Q: The target is a glutaredoxin family protein from a Gammaproteobacteria bacterium: MIEFKVYSRSGCHLCEDLLQQLYALQQTHDFSVTEVDVDLSPQLIRRYGSQVPVVTCGDEQICHYFLDQAAILNKLVV

The starting antibody Fv, with heavy (HC) and light (LC) chains each numbered sequentially, is: VH: QVQLVQSGAEVKKPGASVKVSCKAFGYTFTVGLIHWVRQAPGQGLEWVGWIDHDDGKTRYAQKFQGRVTMTRDTSISTAYMELSRLRSDDTAVYYCARPEDIDSMAFESWGQGTMVTVSS VL: DIQMTQSPSSVSASVGDRVTIACQASQYVSSSLNWYQQRPGKAPQLLIYKASSLQSGVPSRFSGSGSGTDFTLTINSLQPEDFATYYCQQLYTEVSTFGGGTKLEIK

Predicted complex (target, then binder):
Amino acid sequence: MIEFKVYSRSGCHLCEDLLQQLYALQQTHDFSVTEVDVDLSPQLIRRYGSQVPVVTCGDEQICHYFLDQAAILNKLVV
Amino acid sequence: QVQLVQSGAEVKKPGASVKVSCKAFGYTFTVGLIHWVRQAPGQGLEWVGWIDHDDGKTRYAQKFQGRVTMTRDTSISTAYMELSRLRSDDTAVYYCARPEDIDSMAFESWGQGTMVTVSS
Amino acid sequence: DIQMTQSPSSVSASVGDRVTIACQASQYVSSSLNWYQQRPGKAPQLLIYKASSLQSGVPSRFSGSGSGTDFTLTINSLQPEDFATYYCQQLYTEVSTFGGGTKLEIK
């Protein structure tokens, strides 16, 4: 099962919108989502804090700010 | 406070291309998106697309796909929109607009607009 | 793309009146809806973001409400400077769209 990580922070409106869309997509596609709060780590704040929400798959950044649904689905194609 | 200054008015013939610039002055916030919006005379606002100033990624409204190209030059804080194969119904004021707050991404800053007239 | 339908397309009202403008999205947009005012010959100006949050410097007679697909801009006690065209905009997906606009004319 492919895992997407979503780097986010509390009170982030864009993060809420992206996650709602990603979880809606998960209802019809097989993948897992891990939410990571960037404010829990100084390293994450430096790397992602100005770009949240950030969606990654492994080490690859898939999209940020807004969900790129086509890019998500492309990762599911074997 | 960010100010967006656009290039001057253009008059073009059908079939030509136009390239409009948008230069940012002042302190730039962490949001890297620059949006383009057009408005034909007497008509409403029409979203054209955005470019991410930081990495150059773009997204366009479907009706402009294949005719619009957005680019940027980070060294001079300038974004560009090029529209090709111009038609008379491309006559419009073209605005650049920029969010300053990543919470909403609402367009707090707008350029002054660039009139593009397409006539034979 | 998500279609945004504004109504009415125009409205005439008197100073002191209460005016409401509706905006309907073709799909769910959460609260990711903004309102802009555009005076003749000027660039648009942000009034409301996230459906109901007032932009700094905007008079309190402006208010926004709604979520999901149905949204309203309300102007209480209309003033002469409120003569303008008003646009809603969704920014829920990466492809943004504007409503067709509502022209407010002062009688």

A: All structures and binding changes here are computational predictions, not observations.

Q: Does binding get worse or better with HC p.Leu33Val and HC p.Lys57Tyr?

A: Worse, the prediction says. HC Leu33 rests against target Tyr65 and Phe66, and HC Lys57 forms a salt bridge with target Asp68. The mutant cannot be placed reliably, but valine's shorter reach or the lost charge could be responsible. The starting Fv remains the working design.

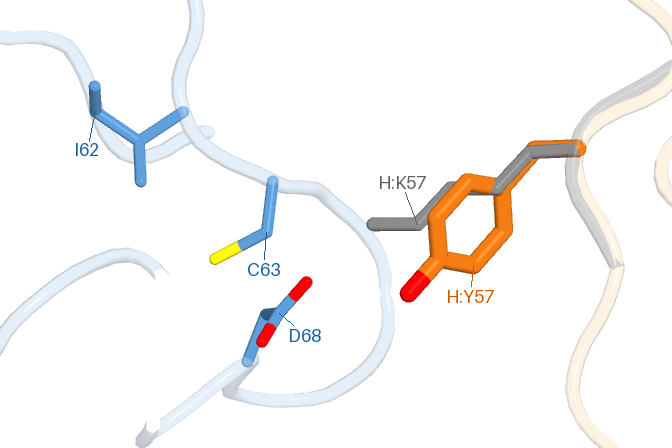
HC p.Lys57Tyr overlaid on the earlier pose, with the old side chain gray, the new one orange, and target Ile62, Cys63 and Asp68 blue. Each close-up shows one of several predicted models, with close polar atoms joined by dashes; the discussion ignores those that don't recur across predictions.

Q: Does a mutant with LC p.Ser30Asp and LC p.Leu91Phe lose or gain affinity?

A: It loses a great deal of predicted affinity. LC Ser30 hydrogen-bonds to target Asp17, and LC Leu91 lies against target Phe66. No dependable structure emerges; aspartate may repel the target's carboxylate, and phenylalanine may crowd its ring.

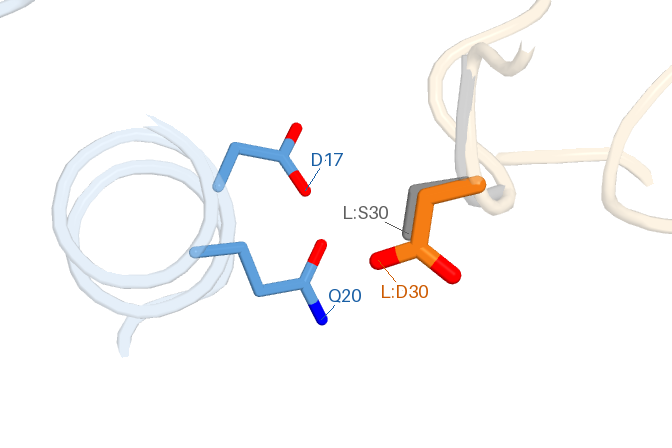
LC p.Ser30Asp overlaid on the earlier pose, beside target Asp17 and Gln20.

Q: Is LC p.Ser32Phe with LC p.Tyr92Arg neutral for binding?

A: No, it is predicted to be very detrimental. Both positions face a target helix: LC Ser32 hydrogen-bonds to its His13 and Asp17, while LC Tyr92 covers its Asp17 and Gln21 and hydrogen-bonds to Gln20. The new contacts are uncertain, but phenylalanine lacks serine's hydroxyl and arginine lacks tyrosine's ring.

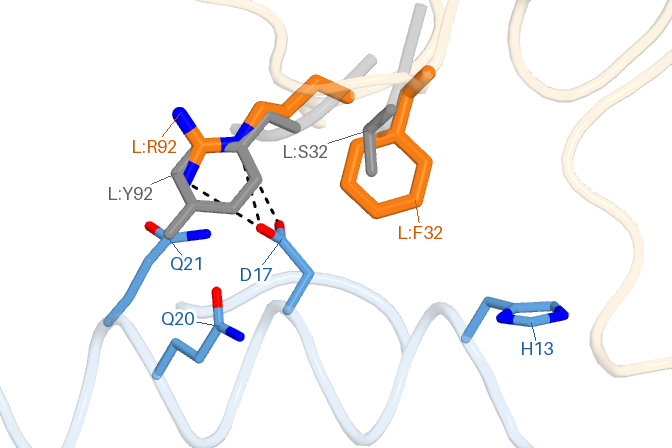
LC p.Tyr92Arg and LC p.Ser32Phe with target His13, Asp17, Gln20 and Gln21.

Q: Consider LC p.Ser30Asn with LC p.Tyr92Lys. Do they raise, lower or preserve binding?

A: They lower predicted binding, and the Fv sits differently. Both positions leave target Asp17: LC Asn30 finds no lasting partner, and LC Lys92 only grazes target Asp39, Pro42 and Ile45. Losing the tyrosine may release the helix, though the substitutions cannot be separated.

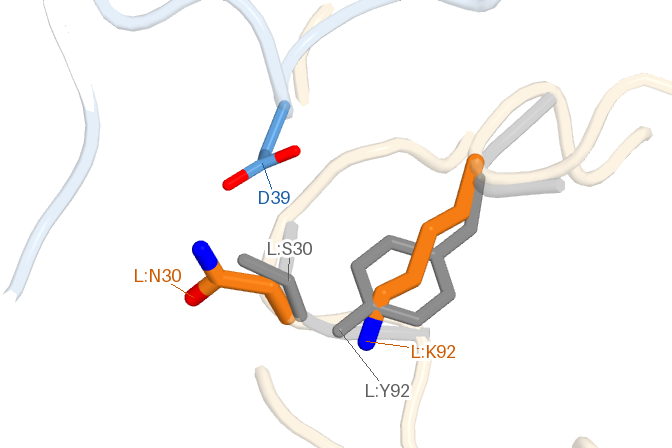
LC p.Tyr92Lys and LC p.Ser30Asn with target Asp39, the old binder overlaid on the new pose.

Q: With LC p.Ser30Ile and LC p.Ser31Thr, should we expect improvement?

A: No, expect a steep decline. In CDR-L1, isoleucine cannot keep the hydrogen bond from LC Ser30 to target Asp17, and threonine adds a branch where LC Ser31 brushes target His13. Without a trustworthy pose, either could be the cause. The working design is still the starting Fv.

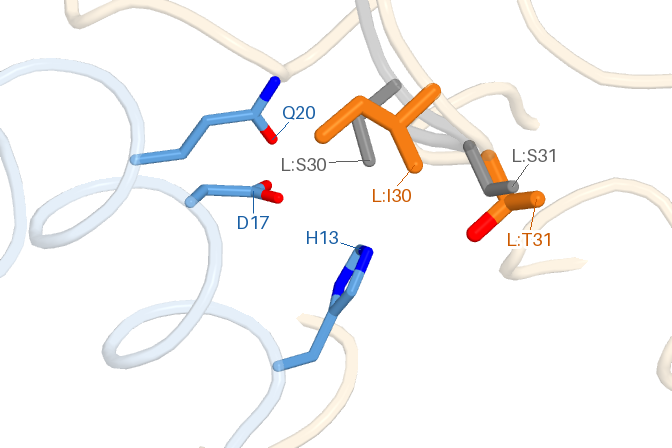
LC p.Ser30Ile and LC p.Ser31Thr with target His13, Asp17 and Gln20.

Q: Is binding worse or better with HC p.Asp54Tyr and LC p.Thr93Tyr?

A: Better, as modelled, so both enter the working design. LC Thr93 only skims target Gln21 and Phe66, whereas the tyrosine settles against that glutamine. HC Asp54 has no stable contact, and its replacement lightly touches target Gln51. The added surface may help, even though LC Ser30 loses its hydrogen bond to target Asp17.

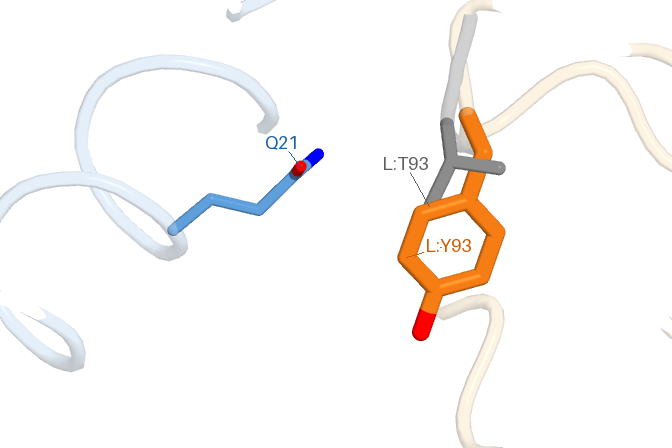
LC p.Thr93Tyr with target Gln21.

Q: Do HC p.Val31Ala and HC p.Met105Phe lose or gain affinity relative to that working design?

A: They lose heavily in the prediction. HC Val31 only grazes target Tyr65, but HC Met105, in CDR-H3, nestles against target Leu14 and Tyr65. A rigid ring may not fit where flexible methionine does, although the mutant's placement is unresolved.

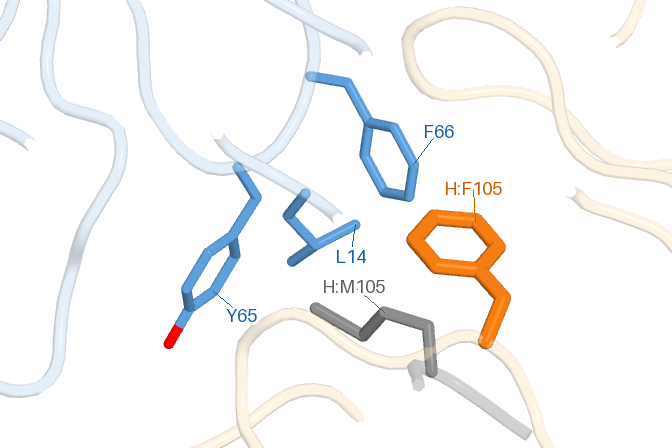
HC p.Met105Phe overlaid on the earlier pose, beside target Leu14, Tyr65 and Phe66.

Q: Is HC p.Tyr54His with LC p.Ser32Phe a neutral change?

A: No, it is computed to be strongly detrimental. HC Tyr54 has just a glancing contact with target Gln51, while LC Ser32 has hydrogen bonds to target His13 and Asp17 to lose. No reliable pose results, but phenylalanine is the likelier culprit, having now fared badly in different pairings.

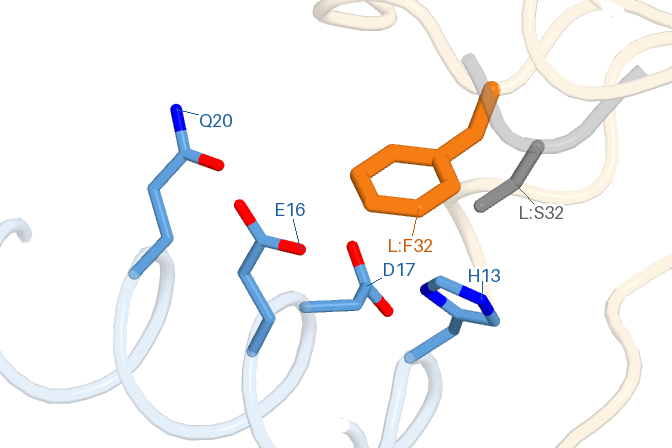
LC p.Ser32Phe with target His13, Glu16, Asp17 and Gln20.

Q: Take HC p.Leu33Phe with HC p.Arg59Tyr. Is binding raised, lowered or preserved?

A: Sharply lowered, by prediction. HC Phe33 keeps leucine's packing with target Tyr65 but not with Phe66, and HC Met105 loses its own hold on target Tyr65. At HC position 59, a salt bridge to target Asp68 becomes a hydrogen bond. Disturbed packing and lost charge pairing may both contribute.

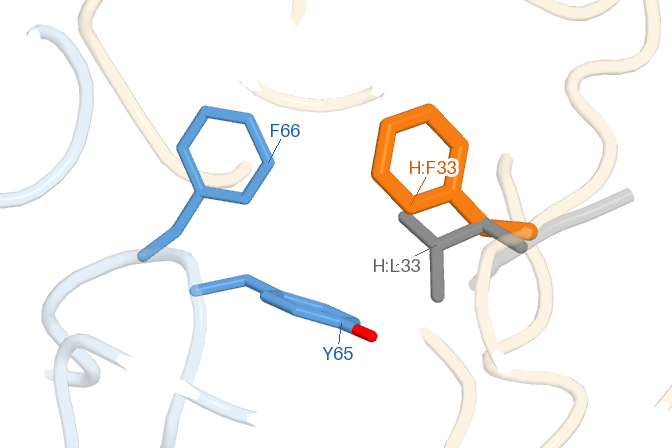
HC p.Leu33Phe with target Tyr65 and Phe66.

Q: Should we expect LC p.Ser31Thr with LC p.Tyr92Lys to improve the binder?

A: No, expect a large decline. LC Ser31 hardly meets target His13, whereas LC Tyr92 engages target Asp17, Gln20 and Gln21. The mutant's contacts are unclear, but a slender lysine probably cannot replace that broad ring.

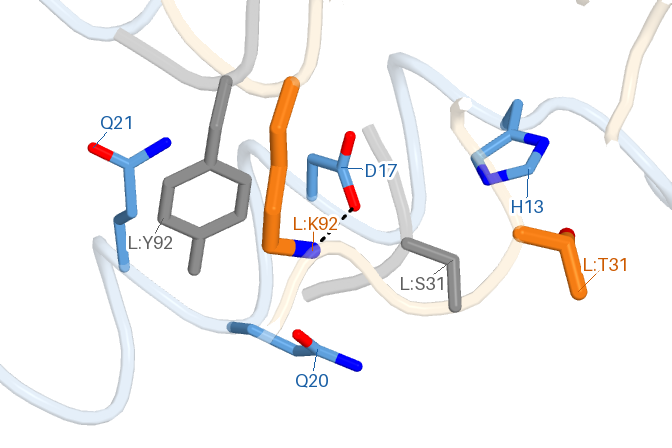
LC p.Tyr92Lys and LC p.Ser31Thr with target His13, Asp17, Gln20 and Gln21.

Q: Does binding get worse or better with HC p.Tyr54Gly and LC p.Ser30Arg?

A: Better, according to the prediction, and both join the working design. LC Ser30 only brushes target Asp17 and Gln20, but arginine forms salt bridges with target Glu16 and Asp17 and hydrogen-bonds to the backbone and side chain of target His13. A long, positive residue suits this acidic stretch. That plausibly outweighs LC Tyr92 losing its hydrogen bond to target Gln20. HC Gly54 gives up the faint contact with target Gln51, and its own effect is unknown.

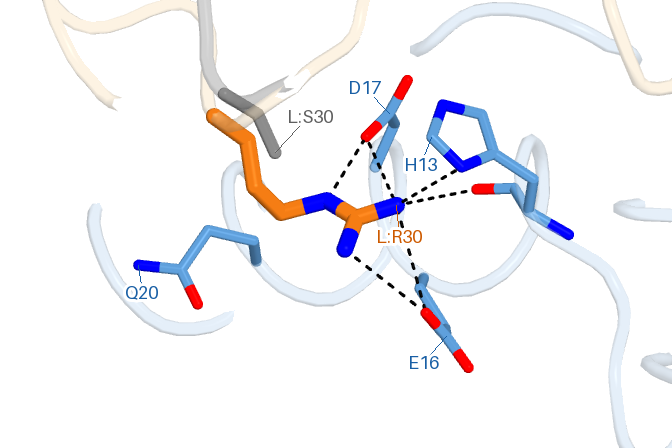
LC p.Ser30Arg with target His13, Glu16, Asp17 and Gln20.

Q: Is affinity lost or gained with HC p.Lys57Asn and LC p.Arg30His?

A: Predicted affinity is lost, by a wide margin. HC Lys57 now only skims target Ile62, Cys63 and Asp68, so LC Arg30 has more at stake. Histidine, shorter and mostly uncharged, probably cannot sustain the salt bridges to target Glu16 and Asp17, though no firm pose confirms this.

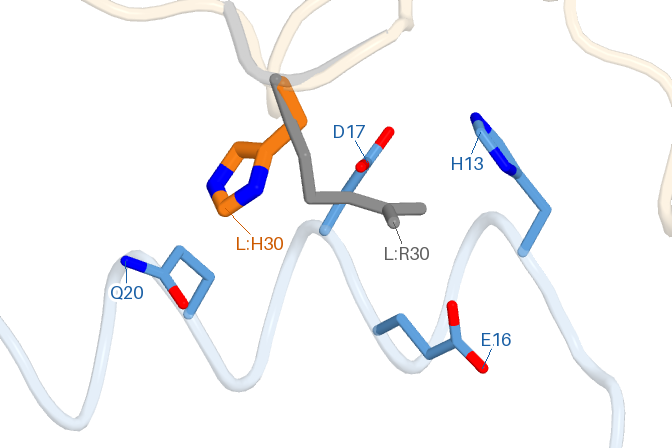
LC p.Arg30His overlaid on the earlier pose, beside target His13, Glu16, Asp17 and Gln20.

Q: Are HC p.Met105Ala and LC p.Tyr93Ile neutral together?

A: No, they are modelled as highly detrimental, and the Fv shifts position. HC Ala105 trades methionine's packing against target Leu14, Tyr65 and Phe66 for slight contact with target Leu40 and Ser41. LC Ile93 leaves target Gln21 to lie on target Ile45, with a backbone-to-backbone hydrogen bond to target Asp39. Trimming the methionine may remove a hydrophobic anchor.

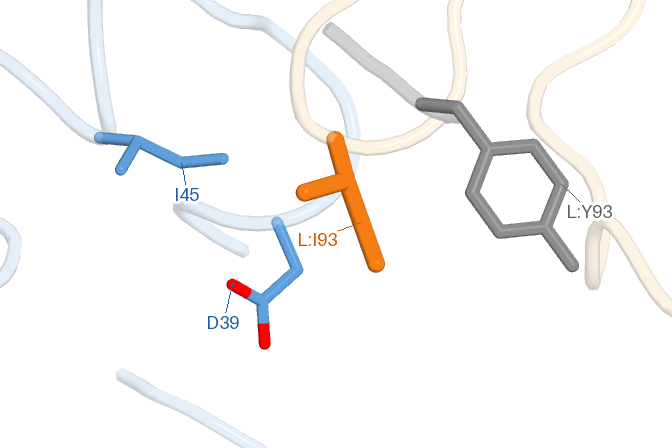
LC p.Tyr93Ile with target Asp39 and Ile45, the old binder overlaid on the new pose.

Q: Consider HC p.Gly32Tyr with LC p.Ser32Gly. Do they raise, lower or preserve binding?

A: They greatly lower computed binding. HC Gly32 just reaches target Tyr65, and there may be no room for a ring. LC Gly32 has no hydroxyl to offer target His13 and Asp17. Both explanations are tentative, since the mutant has no convincing placement.

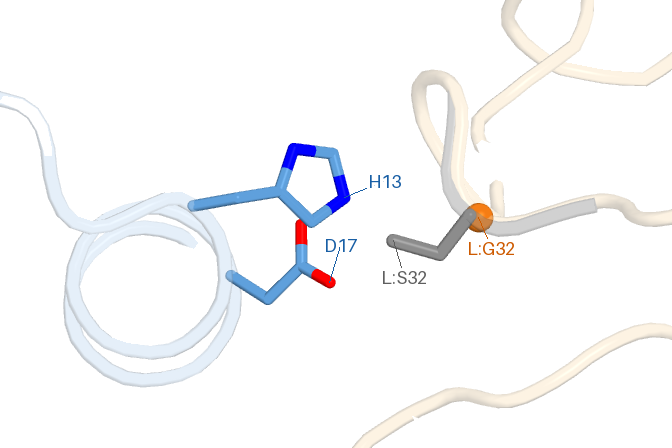
LC p.Ser32Gly overlaid on the earlier pose, beside target His13 and Asp17.

Q: With LC p.Leu91Ala and LC p.Tyr93Thr, should we expect improvement?

A: Yes, improvement is expected, and this becomes the working design. LC Ala91 lightly touches target Asp17 and Phe66, as the leucine does just before the change. LC Thr93, the starting residue, swaps tyrosine's packing on target Gln21 for glancing contact with target Gln21 and Phe66. These contacts do not explain the gain.

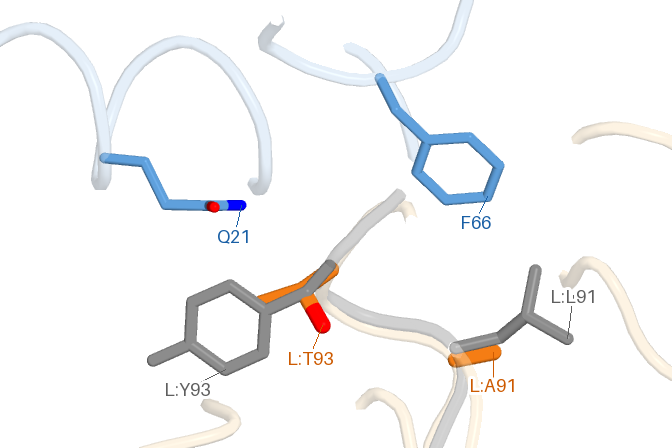
LC p.Tyr93Thr and LC p.Leu91Ala with target Gln21 and Phe66.

Q: Which design is best overall?

A: This working design, predicted to be far better than the start. It carries HC p.Asp54Gly, LC p.Ser30Arg and LC p.Leu91Ala: VH: QVQLVQSGAEVKKPGASVKVSCKAFGYTFTVGLIHWVRQAPGQGLEWVGWIDHGDGKTRYAQKFQGRVTMTRDTSISTAYMELSRLRSDDTAVYYCARPEDIDSMAFESWGQGTMVTVSS VL: DIQMTQSPSSVSASVGDRVTIACQASQYVRSSLNWYQQRPGKAPQLLIYKASSLQSGVPSRFSGSGSGTDFTLTINSLQPEDFATYYCQQAYTEVSTFGGGTKLEIK

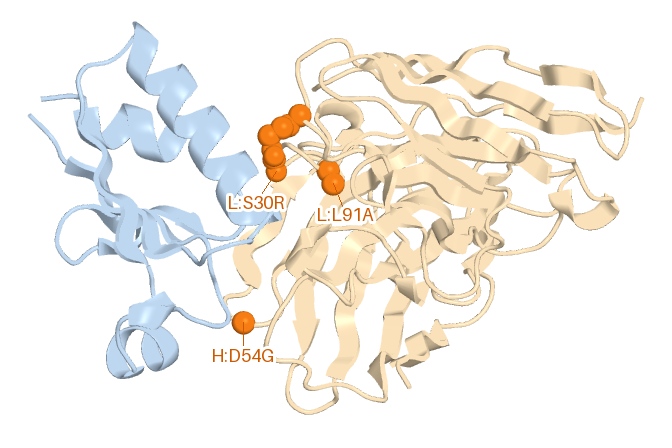
The whole final complex, with the target pale blue, the binder pale orange and side chains that differ from the start as orange spheres.

Q: What does this target want from a binder?

A: Along the target's helix, the predictions favor a long positive side chain, LC Arg30, at target Glu16 and Asp17; a small hydroxyl, LC Ser32, at target His13 and Asp17; and an aromatic ring, LC Tyr92, over target Asp17 and Gln21. HC Asp103 adds hydrogen bonds to the backbone of target His13 and Leu14.

Around target Tyr65 and Phe66, they favor hydrophobic packing from flexible HC Met105 and medium-sized HC Leu33, supported by HC Trp50 and HC Ile102. Nearby, HC Lys57 and HC Arg59 pair with target Asp68, and HC Asp52 hydrogen-bonds to target His64. Small residues suffice at HC position 54 and LC positions 91 and 93.

They disfavor rings at HC positions 32, 33 and 105, shortening HC Leu33 or HC Met105, replacing LC Ser32 or LC Tyr92, and removing positive charge or adding negative charge opposite the target's acids. Every substitution comes paired with another, so each single-position preference remains an inference.